Client: The target is a thioesterase superfamily protein from Streptococcus ferus, possibly just one domain of it.

Target sequence: MILFSKPFKALPQHSARSQGSGGLDVLATPSLVAFMENVAYDFLEKQLDAGQTSVGVSLDLEHLAPTKIGRTIKVNLLEHSQEGRKNHFSLEAFDGDKRIGKALHTRVCVDHQRFLEQLN

Starting minibinder sequence: SLEKILDELKKELEKIEEKYRGKDDAEKAFEDLKKVFDKYLEKLKGYPKARAYLKINADINLESFKDGILDLEEFVEFMKDLINSLIEYYKKQQ

Predicted complex (target, then binder):
Amino acid sequence: MILFSKPFKALPQHSARSQGSGGLDVLATPSLVAFMENVAYDFLEKQLDAGQTSVGVSLDLEHLAPTKIGRTIKVNLLEHSQEGRKNHFSLEAFDGDKRIGKALHTRVCVDHQRFLEQLN
Amino acid sequence: SLEKILDELKKELEKIEEKYRGKDDAEKAFEDLKKVFDKYLEKLKGYPKARAYLKINADINLESFKDGILDLEEFVEFMKDLINSLIEYYKKQQ
Repeated sequence: MILFSKPFKALPQHSARSQGSGGLDVLATPSLVAFMENVAYDFLEKQLDAGQTSVGVSLDLEHLAPTKIGRTIKVNLLEHSQEGRKNHFSLEAFDGDKRIGKALHTRVCVDHQRFLEQLN
Repeated sequence: SLEKILDELKKELEKIEEKYRGKDDAEKAFEDLKKVFDKYLEKLKGYPKARAYLKINADINLESFKDGILDLEEFVEFMKDLINSLIEYYKKQQ
């Protein structure tokens, strides 16, 4: 079952060339990471109480196929589980019917004011 | 039944797609889409998990339509896929 899904447009700023992560004008791996993290973040943020948020701990992506700039990417959240403040996610990304990525992602729920204060 | 309500929602989305096909009326289409989702969220009050699922996915994807990430045809297909996923989930629970 797809728990949550968002589309993302692969814009010129998301290319490997623009990101400095490669020499081609194709969707950069770090841009796909950002899209997939955003899906997990948005899903969790909509369920958290005021004053809470989540921070990313890890994201393990397999970038399975290249994508042209201008394409719309569909990112699906497939699984979500909770272990205390840790939240684990399984995601997939598609360009049309072609799977272009799969990822495991972990986020930690935090009090956002206390978290920011601890950076000082 | 839950499936009947969700099938009706899919048909209402198809009607909006047809109503605005080939027209440059995205703002009016957005308002019609919002009204349809509000109506079916009300009909789903007896199915709180299905209602929560529809609400979170409709809210974010209506923003995607408003922001031009999805055109109307893409939005309707995207939401129908999510609704079908929900229908299949509940069929497997029976």

How does the starting design sit?

Consultant: All structures and outcomes here are computational predictions, and none has been measured. The binder lays helices 3 and 4 along the target's N-terminal segment, much of it a strand.

On helix 3, binder Y53 covers target M1 and L3, I56 and I60 flank target F4, and N57 and N61 hydrogen-bond to the strand's backbone. Binder S64 and the loop residues I69 and L70 gather around target P7. From helix 4, binder F78, L82, S85 and Y89 line the same segment, while D81 forms a salt bridge with target K74.

Client: What does I56→V do in helix 3?

Consultant: Predicted binding is weaker than for the starting design. Isoleucine touches target F4, F43 and K46, whereas valine keeps only F4. The shorter side chain probably cannot reach the target's helix.

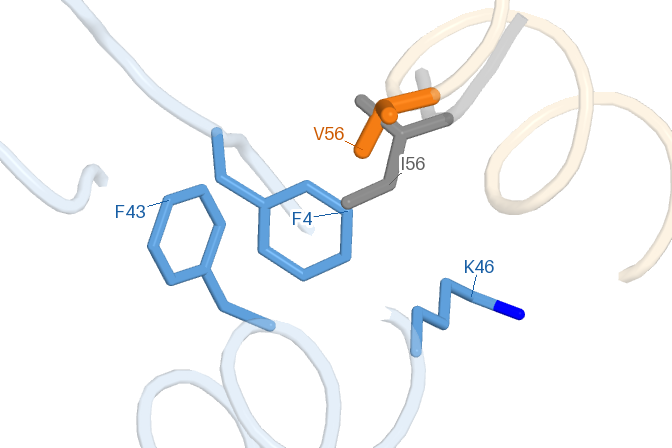
I56→V beside target F4, F43 and K46, with the old side chain gray, the new one orange and target residues blue. Only one of the repeated predictions is pictured each time, with dashes for its possible hydrogen bonds; some don't hold up in repeat predictions, and the text doesn't count them.

Client: And N57→D, on the same helix?

Consultant: The predicted effect is strongly negative, and the design has no reliable placement on the target. Asparagine hydrogen-bonds to the backbone of target L3 and S5 and lies against F4. Aspartate has a similar shape but cannot donate a hydrogen bond, so it may leave a charge facing backbone carbonyls.

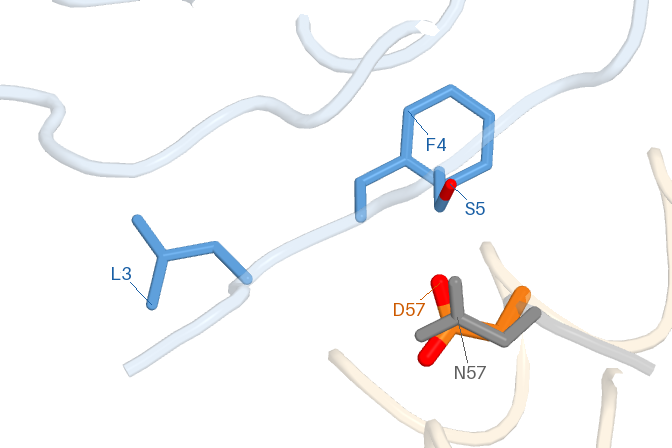
N57→D with target L3, F4 and S5.

Client: How about Y89→M in helix 4?

Consultant: It weakens predicted binding. Both side chains touch target M1, so the contacts alone don't explain it. A flat ring may give that methionine a better surface than a flexible chain does.

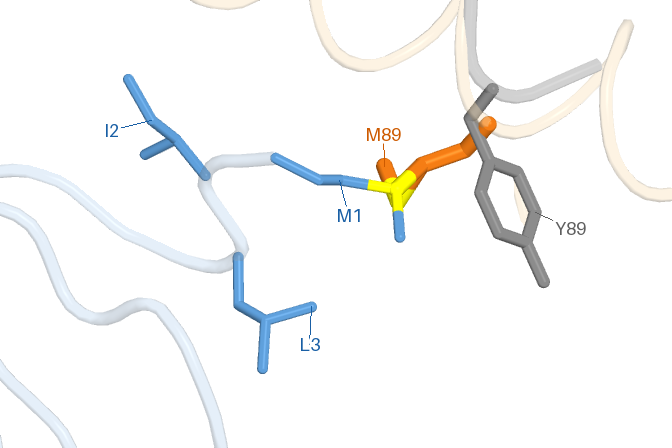
Y89→M near target M1, I2 and L3.

Client: What happens with A58→G in helix 3?

Consultant: Predicted binding is essentially unchanged, so the starting design remains the current lead. Neither residue has a lasting contact with the target. Binder I56 loses target F43 and K46 here too, a warning that those contacts alone don't settle an outcome.

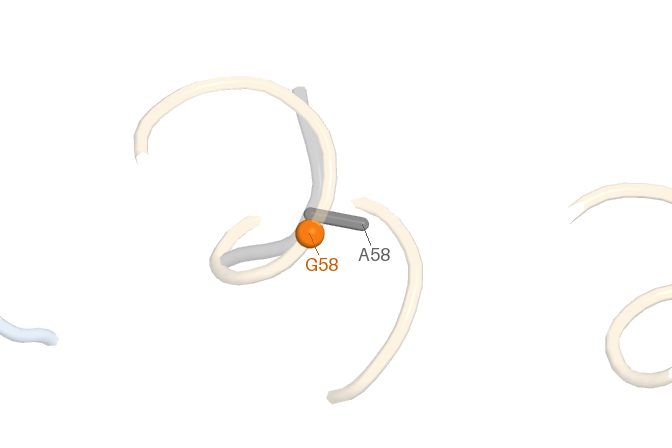
A58→G, with no target residue close enough to draw.

Client: And N61→H, further along helix 3?

Consultant: Predicted binding is much stronger, and this design becomes the current lead. Asparagine's hydrogen bond to the backbone of target S5 gives way to a histidine ring resting against S5 and P7. Binder I69 gains a backbone hydrogen bond to target K9, and binder E74 bonds to target T72, though a few contacts from binder I56 and F78 fade. The compact ring plausibly seats this end of the interface better.

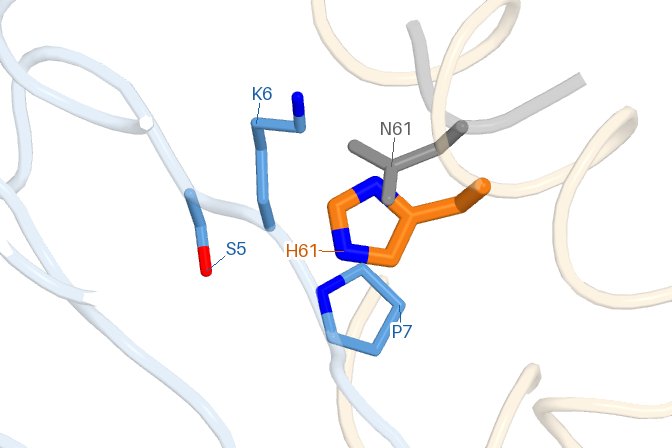
N61→H beside target S5, K6 and P7.

Client: What does R21→K do to the current lead?

Consultant: The predicted effect is neutral, and the mutation is not kept. It preserves a positive charge in a binder loop where neither side chain engages the target.

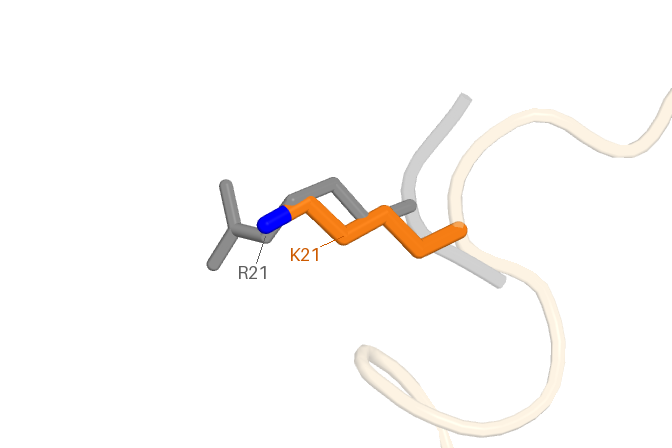
R21→K, with no target residue within drawing range.

Client: What about E77→D in helix 4?

Consultant: Predicted binding stays about the same, and glutamate remains. It sits near target D97, another negative charge, and the shorter aspartate withdraws from it. Any repulsion there seems to cost little.

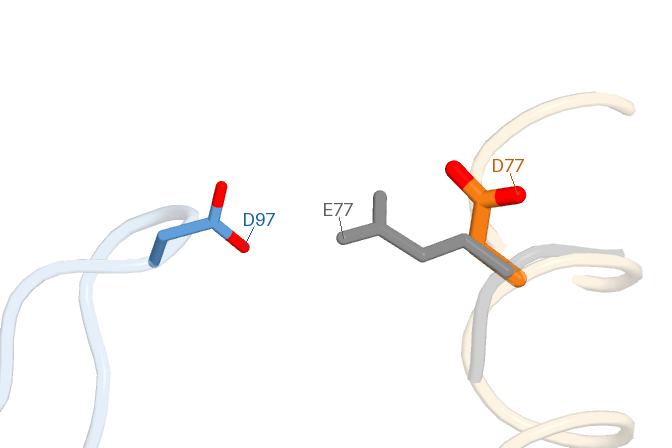
E77→D with target D97.

Client: And S85→P, also in helix 4?

Consultant: The predicted effect is negative. Serine touches target I2 and hydrogen-bonds to its backbone, and proline does neither. Proline also tends to distort helices, so the cost may go beyond the missing hydroxyl.

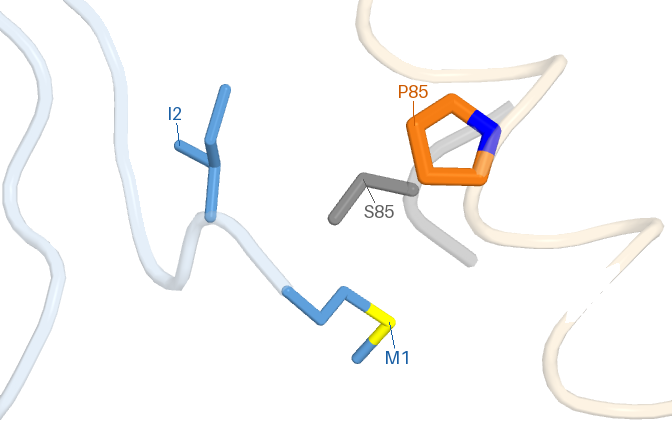
S85→P near target M1 and I2.

Client: How does H61→Y fare?

Consultant: Predicted binding is far weaker. Tyrosine keeps histidine's contacts with target S5 and P7, adds K6 and hydrogen-bonds to S5, but binder I69 loses target F8. The larger ring may displace the neighboring loop, so extra contacts need not mean a better fit.

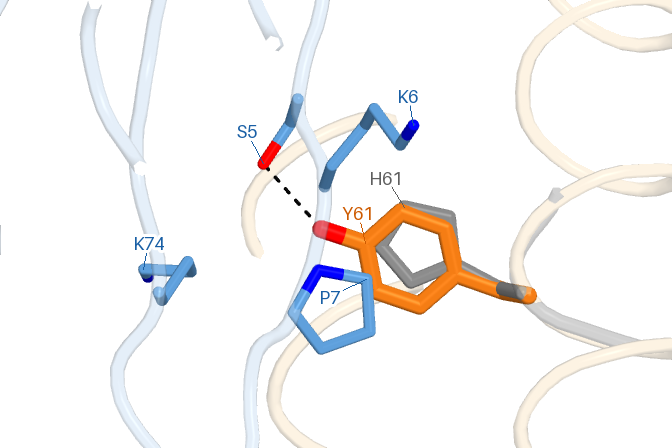
H61→Y among target S5, K6, P7 and K74.

Client: What about L70→A in that loop?

Consultant: Predicted binding hardly moves, so the current lead keeps leucine. Alanine gives up the contact with target P7, while binder I60 gains target K46 and binder H61 bonds to the backbone of target S5. The leucine contact looks dispensable, or those gains offset it.

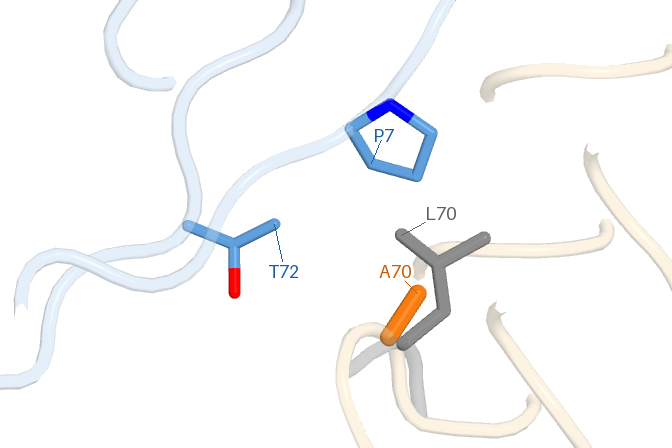
L70→A near target P7 and T72.

Client: And S64→I in helix 3?

Consultant: The predicted effect is large and negative. Isoleucine touches target P7 just as serine does, but binder I69 loses both P7 and F8. A bulky, branched side chain here probably crowds the loop away from the target.

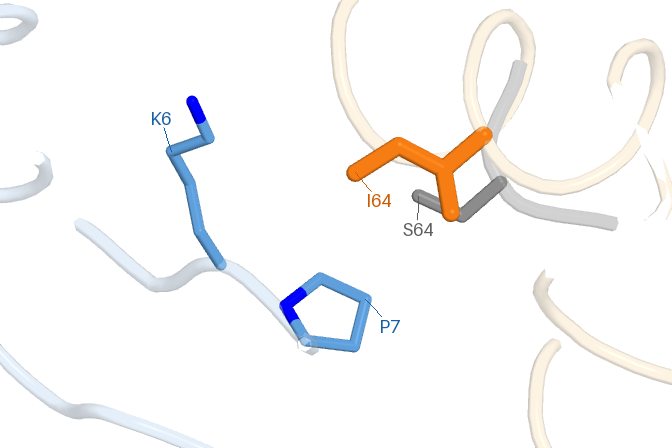
S64→I beside target K6 and P7.

Client: What does N57→W do?

Consultant: It makes predicted binding much weaker. The hydrogen bond to the backbone of target S5 disappears, and tryptophan only grazes target I2, L3 and F4. Binder Y53 also loses its bond to the backbone of target I2. Taken with aspartate, this suggests the position needs a small, neutral amide that can pair with the strand.

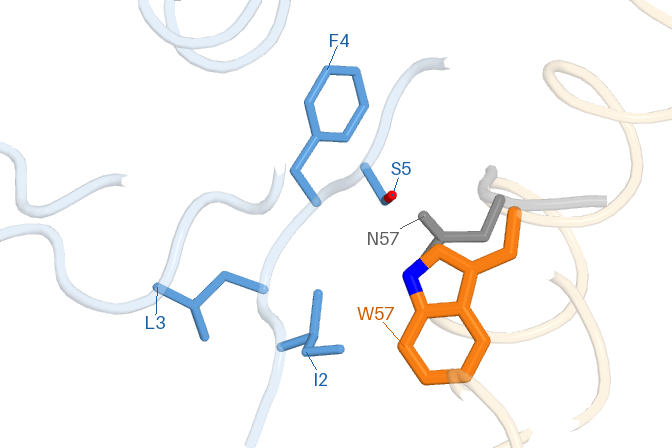
N57→W along target I2, L3, F4 and S5.

Client: How about Y89→F?

Consultant: Predicted binding is comparable, and tyrosine stays. Phenylalanine rests on target M1 as tyrosine does. Since methionine is predicted to bind more weakly, the ring seems to matter more than the hydroxyl.

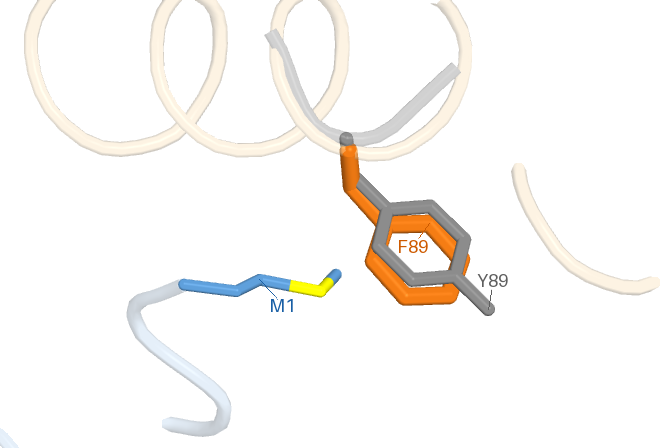
Y89→F with target M1.

Client: And H61→K?

Consultant: The predicted effect is sharply negative. Lysine retains the contacts with target S5 and P7 and adds a hydrogen bond to the S5 backbone, so the contacts offer no explanation. Perhaps histidine's compact ring fits where a smaller amide, a larger ring and a long, charged chain all fall short.

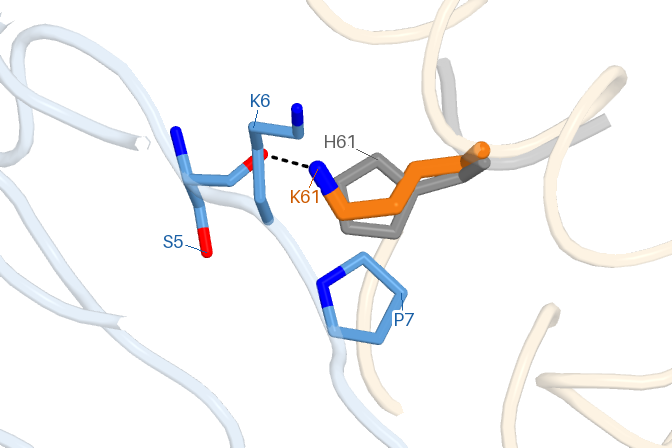
H61→K beside target S5, K6 and P7.

Client: What happens with I69→F in the loop?

Consultant: Predicted binding is far weaker, with no dependable bound arrangement. Isoleucine nestles against target P7 and F8, while its backbone hydrogen-bonds to target K9 and T72. A rigid aromatic ring may be the wrong shape to allow that close approach.

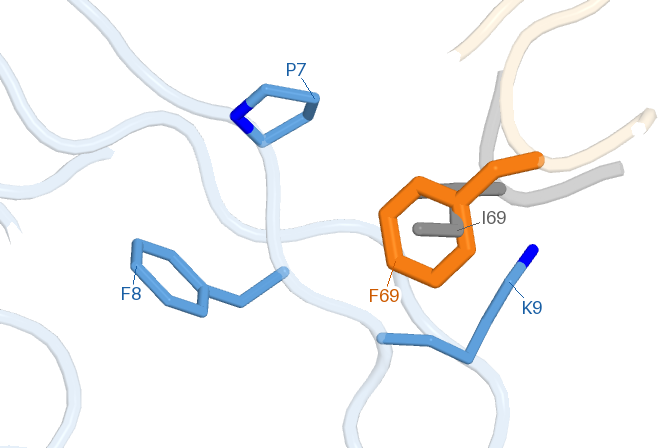
I69→F with target P7, F8 and K9.

Client: What about I56→L?

Consultant: The predicted effect is positive, and this design becomes the current lead. With binder H61 in place, isoleucine reaches only target F4, whereas leucine also meets F43 and K46. Leucine branches farther from the backbone than isoleucine or valine, which probably helps it span the target's strand and helix.

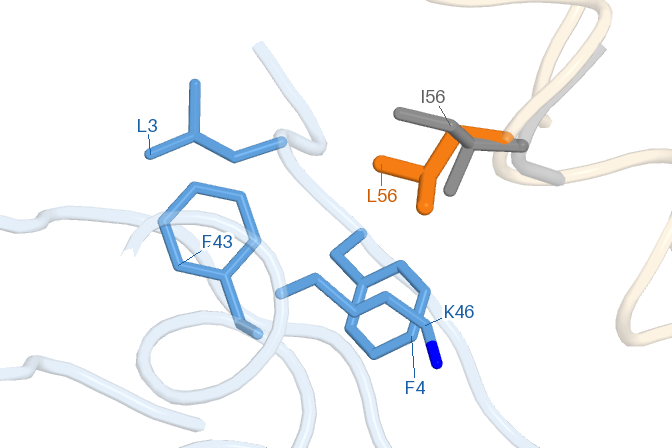
I56→L among target L3, F4, F43 and K46.

Client: And I69→E?

Consultant: Predicted binding becomes much weaker, and again the binder's placement is uncertain. Glutamate puts a charge where isoleucine covers the nonpolar target P7 and F8. Together with phenylalanine, it suggests that both shape and hydrophobicity matter here.

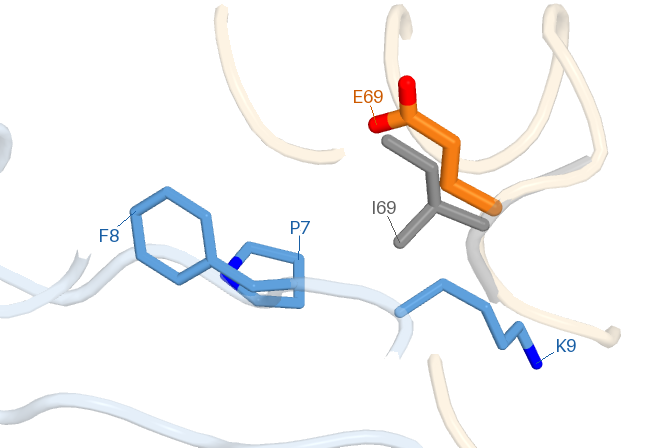
I69→E laid onto the earlier design's pose, with target P7, F8 and K9.

Client: How does I60→T fare in helix 3?

Consultant: Predicted binding is stronger, making this design the current lead. Threonine touches target F4 and K6, as isoleucine does, so the contacts leave the gain unexplained. A smaller, more polar side chain might suit a spot bordered by lysine.

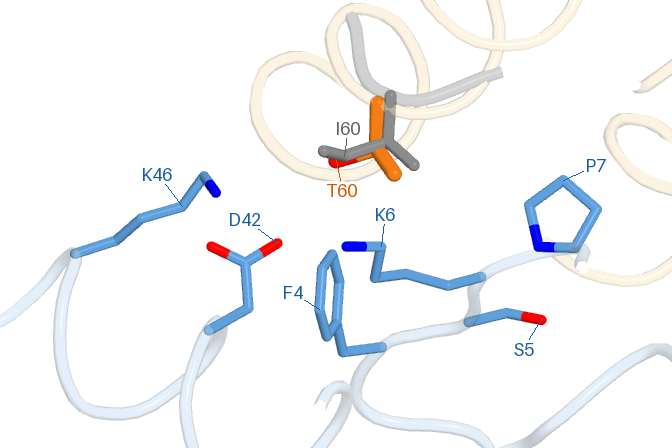
I60→T near target F4, S5, K6, P7, D42 and K46.

Client: What about the binder's E74→K, in helix 4?

Consultant: The predicted effect is negligible, so glutamate stays. Lysine drops glutamate's contact and hydrogen bond with target T72, and binder I69 loses its backbone bond to target K9. Neither bond appears essential in this design.

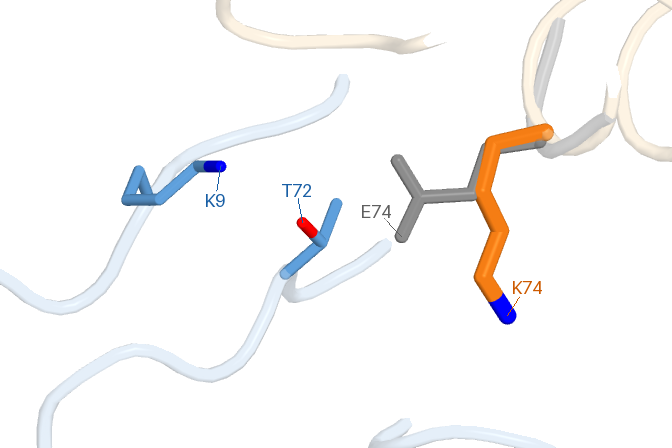
Binder E74→K with target K9 and T72.

Client: Which design comes out best overall?

Consultant: The one carrying N61→H, I56→L and I60→T. Its predicted binding is much stronger than the starting design's, and its interface is modelled with confidence.

Final sequence: SLEKILDELKKELEKIEEKYRGKDDAEKAFEDLKKVFDKYLEKLKGYPKARAYLKLNADTHLESFKDGILDLEEFVEFMKDLINSLIEYYKKQQ

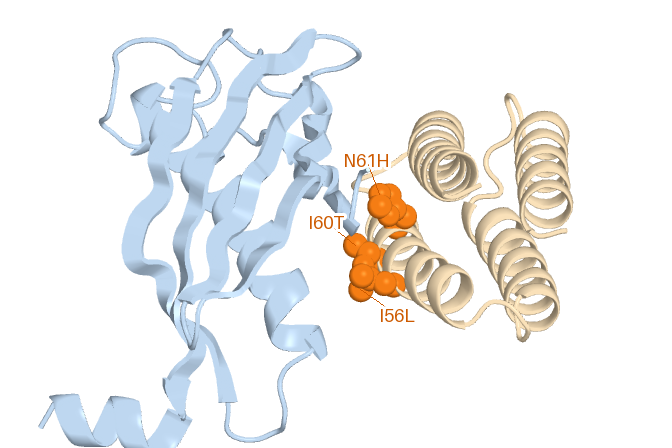
The whole final complex, with the target pale blue, the binder pale orange and side chains that differ from the start as orange spheres.

Client: So what does this target want from a binder?

Consultant: The predictions favor a close fit along target M1 through K9, combining backbone hydrogen bonds with carefully sized side chains.

In the binder's helix 3, they favor leucine at 56 to bridge target F4 and F43, asparagine at 57 to pair with the strand, and threonine over isoleucine at 60. Around target P7, they favor histidine at binder position 61, a small serine at 64 and isoleucine at 69. In helix 4, they favor serine at 85 against target I2 and an aromatic ring at 89 over target M1. Binder Y53, F78, D81 and L82 also line the interface, but no mutation tests them. Binder positions 21, 58, 70, 74 and 77 tolerate the substitutions tried.

The predictions argue against valine at binder position 56, proline at 85 and methionine at 89. They argue most strongly against added charge at 57, 61 or 69, and against side chains bulkier than the favored ones at 57, 61, 64 or 69.